# Designing an antibody Fv against archaeal ribosomal protein eL20

The target is eL20, a protein of the large ribosomal subunit in Archaea. The site spans strands, helices and loops, mixing hydrophobic and charged side chains.

Target sequence: MKAFLVTGSFADPRKEQPFSIEMAAEDEASVREKTLSTIGSRHKMKRWQIKIDKVEEIPADKVESHLVKYQIGA

Starting heavy and light variable domains: VH: QVQLQQSGAELVRPGASVTLSCKASGYMFFFIEFHWVKQTPVHGLEWIGTIAEFYDVRAYNQKFKGKAILTAGKSSSTAYMELRSLTSEDSAVYYCTGKLRFEYYWGQGTLVTVSA VL: DVVMTQTPLSLPVSLGDQASISCRSSQSVLESNSNTYVHWYLQKPGQSPNLLIYKVTNLYSGVPDRFSGSGSGTDFTLKISRVEAEDLGVYFCSQSYNIDITFGGGTKLEIK

In silico complex, binder last:
Amino acid sequence: MKAFLVTGSFADPRKEQPFSIEMAAEDEASVREKTLSTIGSRHKMKRWQIKIDKVEEIPADKVESHLVKYQIGA
Amino acid sequence: QVQLQQSGAELVRPGASVTLSCKASGYMFFFIEFHWVKQTPVHGLEWIGTIAEFYDVRAYNQKFKGKAILTAGKSSSTAYMELRSLTSEDSAVYYCTGKLRFEYYWGQGTLVTVSA
Amino acid sequence: DVVMTQTPLSLPVSLGDQASISCRSSQSVLESNSNTYVHWYLQKPGQSPNLLIYKVTNLYSGVPDRFSGSGSGTDFTLKISRVEAEDLGVYFCSQSYNIDITFGGGTKLEIK
Repeated sequence: MKAFLVTGSFADPRKEQPFSIEMAAEDEASVREKTLSTIGSRHKMKRWQIKIDKVEEIPADKVESHLVKYQIGA
Repeated sequence: QVQLQQSGAELVRPGASVTLSCKASGYMFFFIEFHWVKQTPVHGLEWIGTIAEFYDVRAYNQKFKGKAILTAGKSSSTAYMELRSLTSEDSAVYYCTGKLRFEYYWGQGTLVTVSA
Repeated sequence: DVVMTQTPLSLPVSLGDQASISCRSSQSVLESNSNTYVHWYLQKPGQSPNLLIYKVTNLYSGVPDRFSGSGSGTDFTLKISRVEAEDLGVYFCSQSYNIDITFGGGTKLEIK
């Protein structure tokens, strides 16, 4: 498990809502899919409403979320 | 800007159950970590449990297992806590708190009074 | 279970005084990632707690710089350099080692 910072926005016809979240995953492809599938399964957001701008692996000592730290086992 | 709005005060009988709600505003509700906290004069602040749907986390303080059940609305911005088999010891103010990366939010609290 | 022991229980002050509040954990709360998830809150009468300091030393947005946090290992301190009337209330520390959260018992900051 590695820590990633996922930066993006929710596309809204009237305005974009930016987000920046930490996430545990095995690799970049997994973190992209988990982000999209988690949001998509909630019925409020369609995949076209979600834009992922950046995915960065982050070192364990730079993880802000104690939940993400717990999930990566660092 | 996220705000947490909690449901109104509850007056309930011993042995009943009650469900408290905590509604988050805005598009970011999917990412909010919800934590529930009990406050009494005797015990101060006690963490009850955490529900964070995006992280697939549902964790309970061992003291509150069997007392509290945490759920979240799949298509809504609302976290729920059911308190079961109420006794006078469950009379308290209950807070939901939320965390979204560097941002920390507290609801206004819900007073639960259990009286015979 | 990690127990957070907070002292003093009551701290009477005059406005303009420096105040210092201590919180001690029953075990080290240093995570394997070198972070320490110890936070400080103020609860004013009739209000919810509000965050002041996160991760031992970091001042939360909108909190005056007369508040500061320090500590390591098991010993943590909140300091107020010059107490103002708006600072009166009950202060709590918390920790979230691993996933569990525990709070200190509180310190009431009040006028002499």

Binder residues carry the prefix H: (heavy) or L: (light), and target residues have none. Numbering is sequential along each chain, not a standard antibody scheme. Every structure and effect on binding here is computed, not measured.

Each step alters the reference, the best design so far. Substitutions come in groups, so no single one can take the credit or blame.

## Step 1: H:Tyr104 to Asn, L:Asn35 to His

H:Tyr104 grazes Glu64, and L:Asn35 hydrogen-bonds to the Val63 backbone. Would you keep this variant or drop it?

Result: Either way; predicted binding hardly shifts, and the reference stays. H:Asn104 makes no lasting contact, and L:His35 only brushes Asp61 and Val63. A new hydrogen bond from the H:Phe54 backbone to Lys34 may offset the losses.

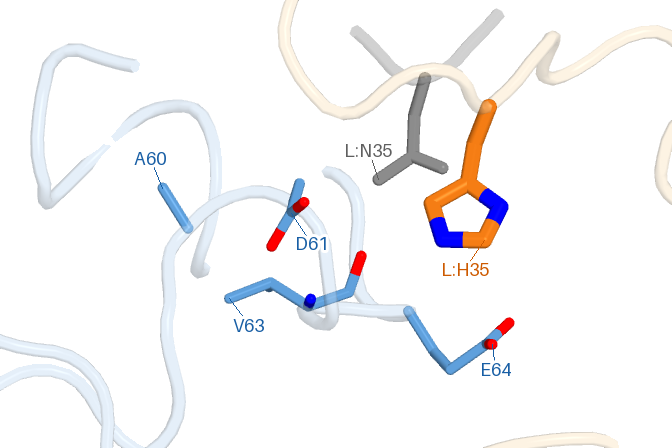
L:Asn35 to His near Asp61 and Val63, with the old side chain gray, the new one orange and target residues blue. Throughout, dashed lines are the polar contacts of just the one model drawn; a bond that most other predictions lack is treated as absent in the text.

## Step 2: H:Phe31 to Lys, L:Asn35 to Asp

H:Phe31 rests against Phe19, Ile21 and Ile39, while L:Asn35 bonds to the Val63 backbone. Is binding preserved, improved or reduced?

Result: Sharply reduced in the prediction, with no reliable placement of the binder. Position 35 tolerated a change in step 1, so suspicion falls on putting a charged lysine into a hydrophobic patch.

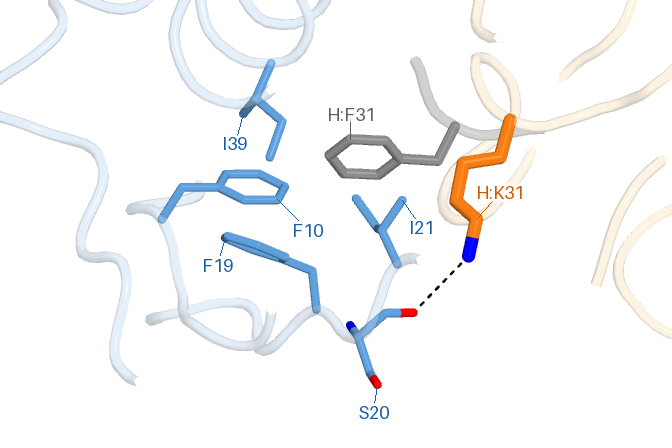
H:Phe31 to Lys beside Phe10, Phe19, Ile21 and Ile39.

## Step 3: H:Tyr27 to Lys, H:Glu33 to Leu, H:Phe54 to Gly

H:Tyr27 hydrogen-bonds to Asp12 and touches Gln17. H:Glu33 bonds to Ser65 and touches Leu67. H:Phe54 covers Ile21, Met23, Thr35 and Thr38. Can you tell whether these substitutions affect binding?

Result: They seem to: predicted binding weakens. H:Leu33 keeps Leu67 but cannot bond to Ser65, and H:Lys27 and H:Gly54 make only glancing contacts. H:Phe31 picks up Met23 and Thr38 while losing Phe19, perhaps moving into the vacated space.

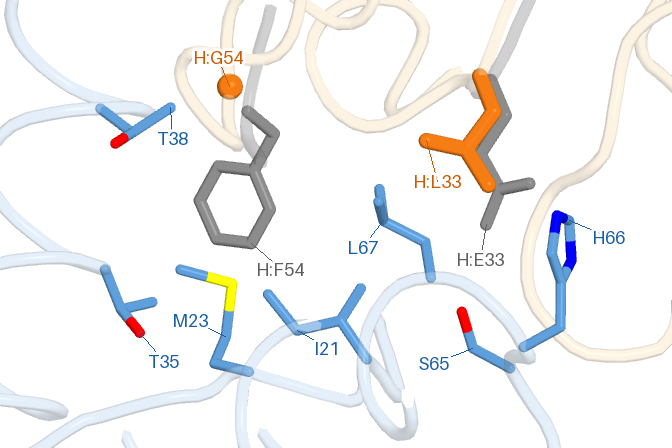
H:Phe54 to Gly and H:Glu33 to Leu, with Ile21, Met23, Thr38, Ser65 and Leu67.

## Step 4: H:Glu33 to Met, H:Tyr55 to Trp

H:Glu33 contacts Ser65 and Leu67. H:Tyr55 lies against Val68 and hydrogen-bonds to the Glu22 backbone and, through its own backbone, to Gln71. Keep or drop?

Result: Drop it; predicted binding suffers badly, and no trustworthy pose emerges. Methionine cannot replace glutamate's hydrogen bond to Ser65, which may matter, but there are no contacts to distinguish that from the larger ring's effect.

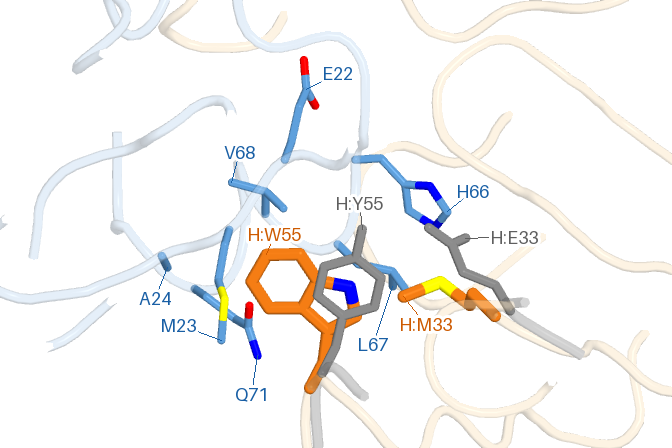
H:Tyr55 to Trp and H:Glu33 to Met, laid onto the reference pose near Glu22, Leu67, Val68 and Gln71.

## Step 5: H:Tyr55 to Lys, L:Tyr37 to Asn

H:Tyr55 contacts Glu22, Val68 and Gln71. L:Tyr37 bonds to the Val63 backbone and leans on Ser65 and His66. Is binding preserved, improved or reduced?

Result: Greatly reduced, by prediction, and the binder's position is uncertain. Both tyrosines combine a broad ring with a hydrogen bond, and losing them together probably removes too much support.

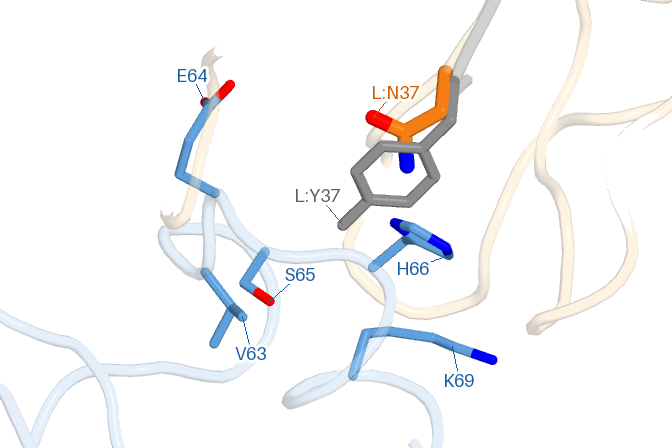
L:Tyr37 to Asn, laid onto the reference pose near Val63, Ser65 and His66.

## Step 6: H:Phe31 to Gly, H:Phe102 to Trp

H:Phe31 meets Phe19, Ile21 and Ile39, and H:Phe102 lies against Glu64. Does this pair affect binding?

Result: It seems to: predicted binding falls steeply, without a dependable pose. Glycine would leave the hydrophobic patch uncovered, though the bulkier tryptophan may contribute.

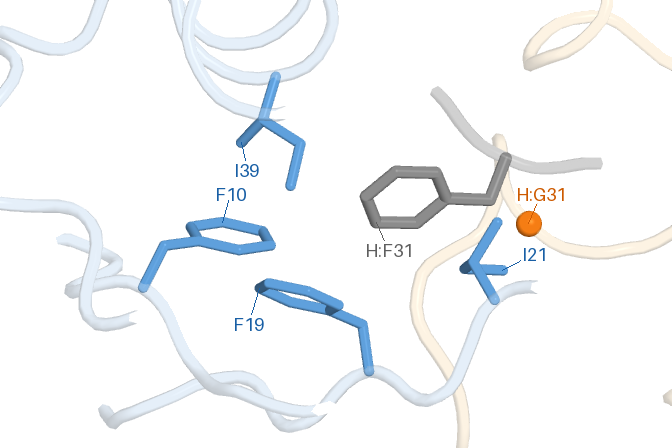
H:Phe31 to Gly beside Phe10, Phe19, Ile21 and Ile39.

## Step 7: H:Phe102 to Lys, L:Asn98 to Gly

H:Phe102 touches Glu64, and L:Asn98 touches Tyr70. Would you keep this variant or drop it?

Result: Keep it; predicted binding improves, and this becomes the reference. H:Lys102 still lies against Glu64, where a positive charge plausibly suits, although no salt bridge appears. The L:Gly98 backbone hydrogen-bonds to Lys69, perhaps because the loop can approach more closely without a side chain.

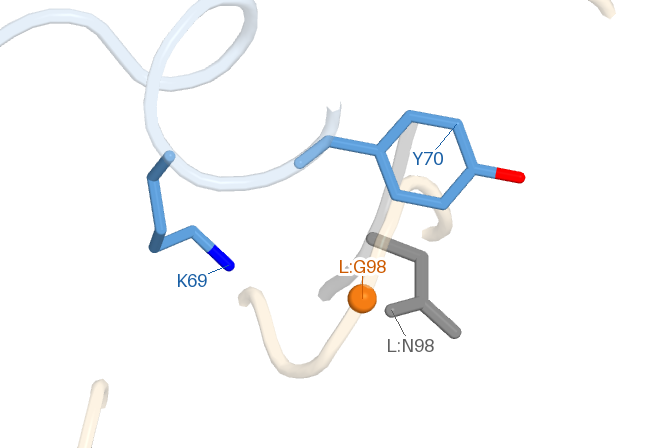
L:Asn98 to Gly beside Lys69 and Tyr70.

## Step 8: H:Thr50 to Asp, H:Lys99 to Leu, L:Ser96 to Gly

H:Thr50 grazes Leu67, H:Lys99 hydrogen-bonds to the Glu64 backbone, and the L:Ser96 backbone bonds to Lys69. Is binding preserved, improved or reduced?

Result: Much reduced in the prediction. H:Asp50 gains a bond to His66 and L:Gly96 keeps Lys69, but H:Leu99 only skims Glu64 and Ser65. Losing lysine's bond and charge, or placing aspartate against hydrophobic Leu67, may outweigh the gain.

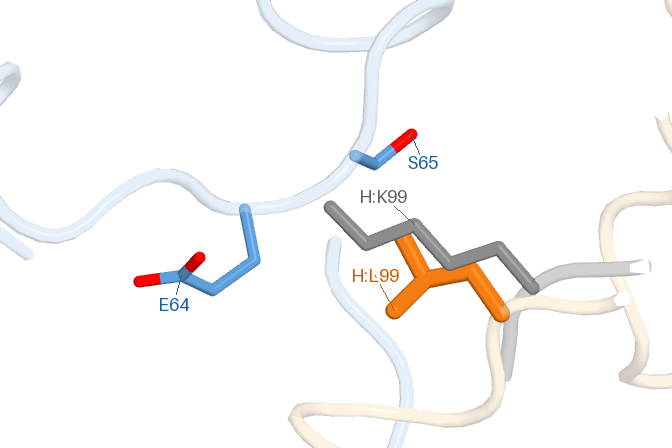
H:Lys99 to Leu beside Glu64 and Ser65.

## Step 9: H:Tyr27 to Phe, H:Tyr55 to Met, L:Ile99 to Ala

H:Tyr27 touches Phe10 and Gln17 and bonds to the Pro18 backbone. H:Tyr55 contacts Ile21, Leu67 and Val68 and bonds to the Glu22 backbone. L:Ile99 meets His66 and Tyr70. Do these substitutions affect binding?

Result: They seem to: predicted binding weakens greatly. L:Ala99 retains its partners, but H:Phe27 loses the Pro18 bond, and H:Met55 loses Ile21 and Glu22. Hydrophobic contact alone apparently cannot replace those bonds to the target's backbone.

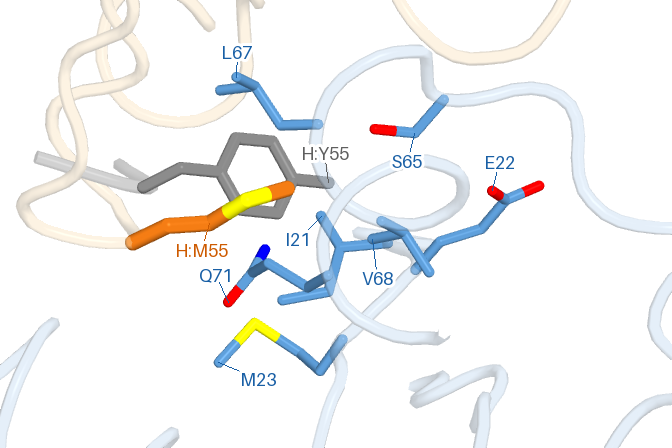
H:Tyr55 to Met among Ile21, Glu22, Leu67 and Val68.

## Step 10: H:Phe30 to Arg, L:Tyr97 to Arg

H:Phe30 sits against Thr38, Arg42 and His43, while L:Tyr97 brushes Lys69. Keep or drop?

Result: Drop it; predicted binding suffers. H:Arg30 makes only faint contact with Ile39, Arg42 and Lys44, and L:Arg97 stays marginal at Lys69. Both arginines face positive residues, so repulsion is a likely cost.

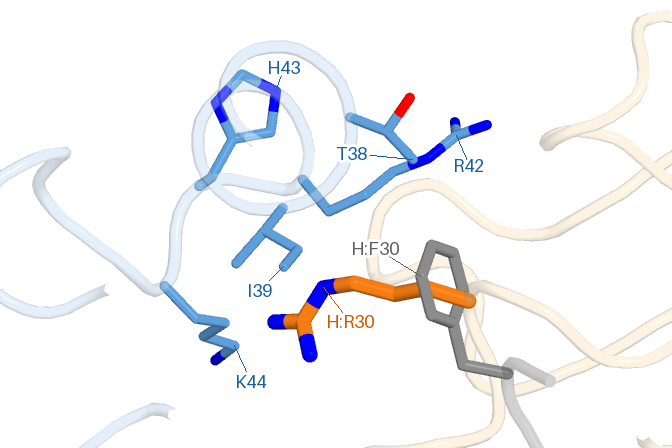
H:Phe30 to Arg near Ile39, Arg42, His43 and Lys44.

## Step 11: H:Phe30 to Leu, L:Ser96 to Tyr

H:Phe30 contacts Thr38, Arg42 and His43, and L:Ser96 bonds to Lys69 through its backbone. Is binding preserved, improved or reduced?

Result: Improved in the prediction, giving a new reference. H:Leu30 nestles against Ile39, Arg42 and His43. L:Tyr96 keeps the Lys69 bond and adds contact with His66. Leucine probably suits the helix by being hydrophobic and uncharged, while the tyrosine ring covers surface that serine could not.

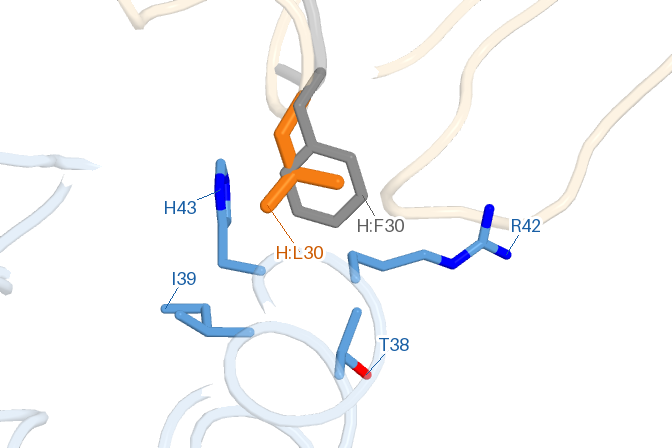
H:Phe30 to Leu beside Thr38, Ile39, Arg42 and His43.

## Step 12: H:Phe54 to Asp, L:Gly98 to Phe

H:Phe54 covers Ile21, Met23 and Thr38, and the L:Gly98 backbone bonds to Lys69. Can you tell whether this pair affects binding?

Result: It seems to: predicted binding weakens, and the binder shifts. H:Asp54 forms a salt bridge with Arg42 but abandons Ile21 and Met23. L:Phe98 loses the Lys69 bond, and H:Phe31 leaves Phe10, Phe19 and Ile39. The salt bridge appears a poor trade for this hydrophobic contact.

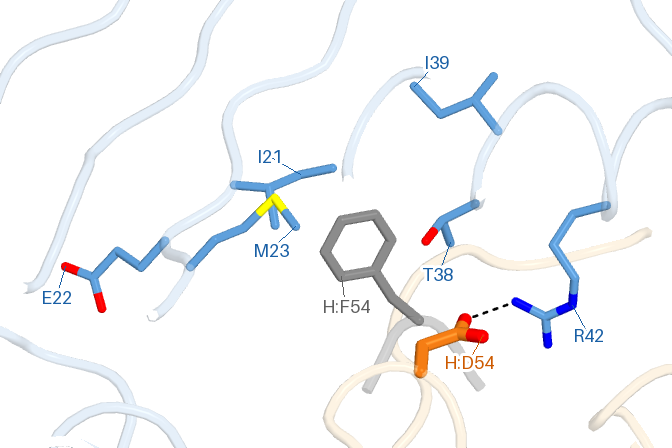
H:Phe54 to Asp near Ile21, Met23, Thr38 and Arg42.

## Step 13: H:Tyr55 to Asp, H:Arg101 to Val

H:Tyr55 contacts Ile21, Leu67, Val68 and the Glu22 backbone. H:Arg101 touches Leu5 and hydrogen-bonds to Ser20. Would you keep this variant or drop it?

Result: Drop it; predicted binding declines. H:Asp55 only grazes Leu67 and Gln71. H:Val101 finds Ile21, Glu22 and Glu64 but gives up Ser20. A short, charged aspartate is probably ill suited to the tyrosine's hydrophobic surroundings.

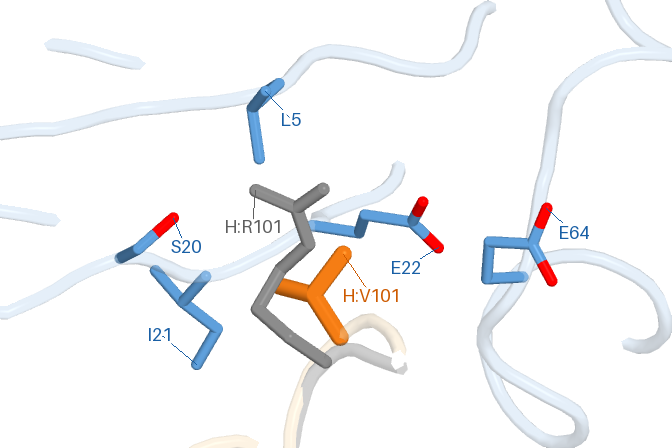
H:Arg101 to Val among Leu5, Ser20, Ile21, Glu22 and Glu64.

## Step 14: L:Glu31 to Tyr, L:Tyr37 to Leu, L:Gly98 to Trp

All three original residues contact Lys69, L:Glu31 through a salt bridge. L:Tyr37 also touches His66 and bonds to the Val63 backbone. Is binding preserved, improved or reduced?

Result: Reduced, by prediction. L:Tyr31 and L:Leu37 still touch Lys69, while L:Trp98 merely brushes His66. The salt bridge and the hydrogen bonds at these positions disappear, and the added bulk apparently cannot compensate.

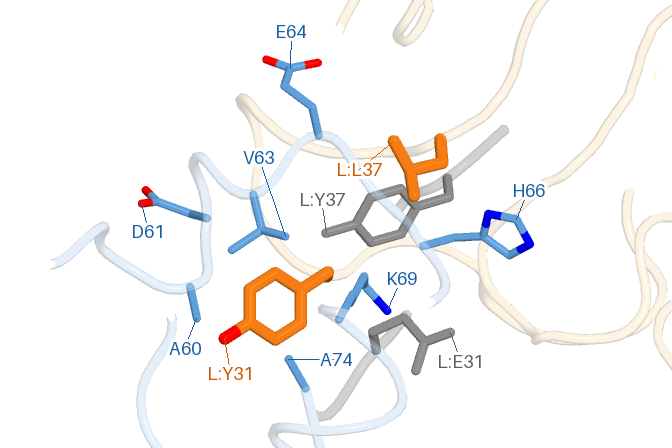
L:Tyr37 to Leu and L:Glu31 to Tyr near Val63, His66, Lys69 and Ala74.

## Step 15: H:Thr50 to Asn, L:Ser32 to Glu, L:Tyr96 to Arg

H:Thr50 grazes Leu67 and L:Ser32 grazes Gly73. L:Tyr96 leans on His66 and bonds to Lys69. Do these substitutions affect binding?

Result: They seem to: predicted binding weakens. H:Asn50 and L:Glu32 remain marginal. L:Arg96 keeps His66 but loses Lys69, possibly through charge repulsion, and H:Glu33 loses its Ser65 bond.

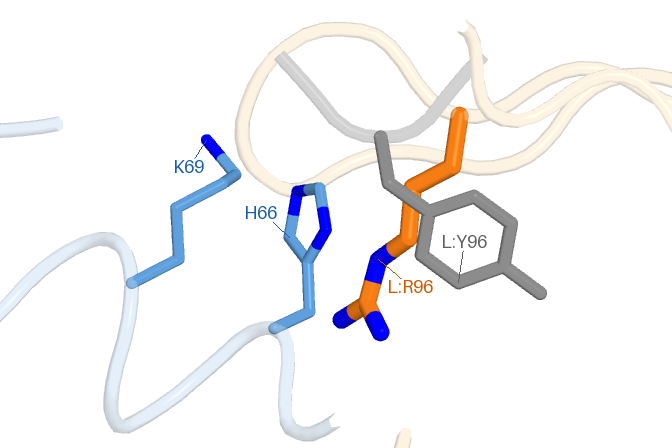
L:Tyr96 to Arg beside His66 and Lys69.

## Step 16: L:Lys55 to Arg, L:Gly98 to Leu

L:Lys55 forms a salt bridge with Glu64, and the L:Gly98 backbone bonds to Lys69. Keep or drop?

Result: Drop it; predicted binding suffers badly. L:Arg55 preserves the salt bridge. The L:Leu98 backbone bonds to His66 instead of Lys69, while H:Lys99 and L:His39 lose His66. Crowding at position 98 would fit steps 12 and 14, though the contacts do not fully explain so large a fall.

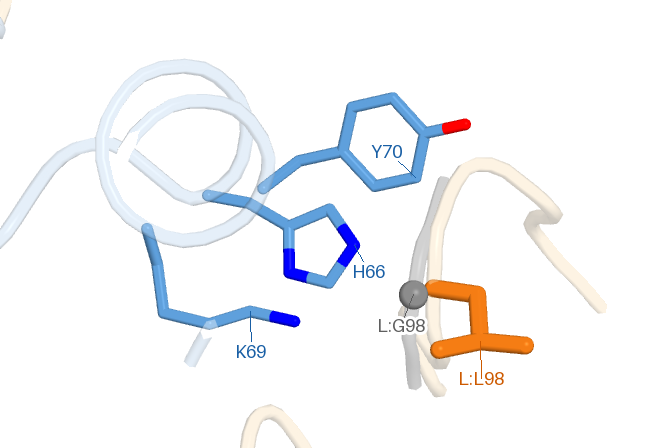
L:Gly98 to Leu near His66, Lys69 and Tyr70.

## Step 17: H:Met28 to Ser, H:Tyr55 to Trp, L:Asn33 to Leu

H:Met28 brushes Pro18 and Phe19. H:Tyr55 contacts Ile21, Leu67, Val68 and the Glu22 backbone. L:Asn33 hydrogen-bonds to the Ala60 backbone. Is binding preserved, improved or reduced?

Result: Improved in the prediction, and this becomes the reference. H:Ser28 turns a marginal position into a hydrogen bond with His43. H:Trp55 keeps Ile21 and the Glu22 bond, and its backbone bonds to Gln71. L:Leu33 has no lasting contact. Tryptophan, like tyrosine, offers both a ring and a hydrogen-bond donor, so the loss in step 4 may reflect H:Met33 or the different background.

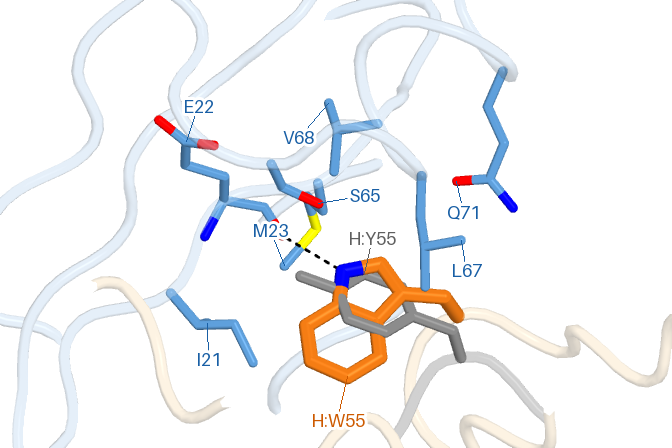
H:Tyr55 to Trp among Ile21, Glu22, Leu67, Val68 and Gln71.

## The resulting design

The best design overall comes from step 17 and carries the substitutions of steps 7, 11 and 17. Its predicted binding is far better than the starting design's, and its interface is modelled with confidence.

Final sequences: VH: QVQLQQSGAELVRPGASVTLSCKASGYSFLFIEFHWVKQTPVHGLEWIGTIAEFWDVRAYNQKFKGKAILTAGKSSSTAYMELRSLTSEDSAVYYCTGKLRKEYYWGQGTLVTVSA VL: DVVMTQTPLSLPVSLGDQASISCRSSQSVLESLSNTYVHWYLQKPGQSPNLLIYKVTNLYSGVPDRFSGSGSGTDFTLKISRVEAEDLGVYFCSQYYGIDITFGGGTKLEIK

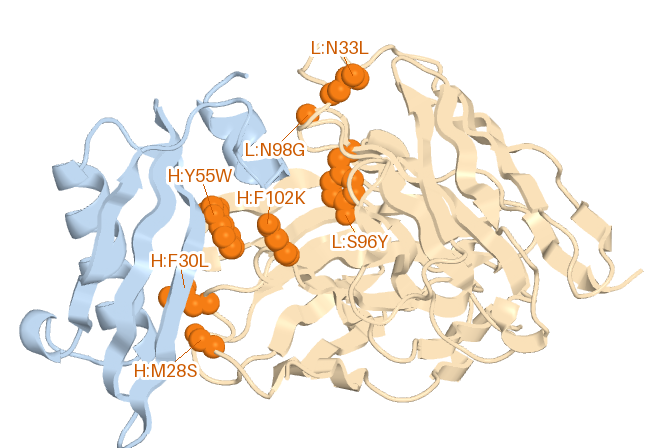
The whole final complex, with the target pale blue, the binder pale orange and side chains that differ from the start as orange spheres.

## What this target wants from a binder

On the heavy chain, the predictions favor phenylalanines at H:31 and H:54 covering the hydrophobic surface of Phe10, Phe19, Ile21, Met23 and Ile39. Beside them, they favor leucine at H:30 against the Arg42 helix and, at H:55, an aromatic side chain that can bond to the Glu22 backbone. The polar anchors H:Tyr27, H:Ser28 and H:Glu33 reach Pro18, His43 and Ser65, respectively.

Around Glu64 to Tyr70, the predictions favor matched charges: lysines at H:102 and L:55 for Glu64, and glutamate at L:31 for Lys69. They also favor keeping H:Lys99, tyrosines at L:37 and L:96 against His66, and glycine at L:98.

They disfavor charge or glycine at H:31 and H:54, arginine facing Arg42 or Lys69, bulk at L:98, and trading hydrogen bonds for hydrophobic contact alone. Each preference is inferred from grouped substitutions and remains untested by experiment.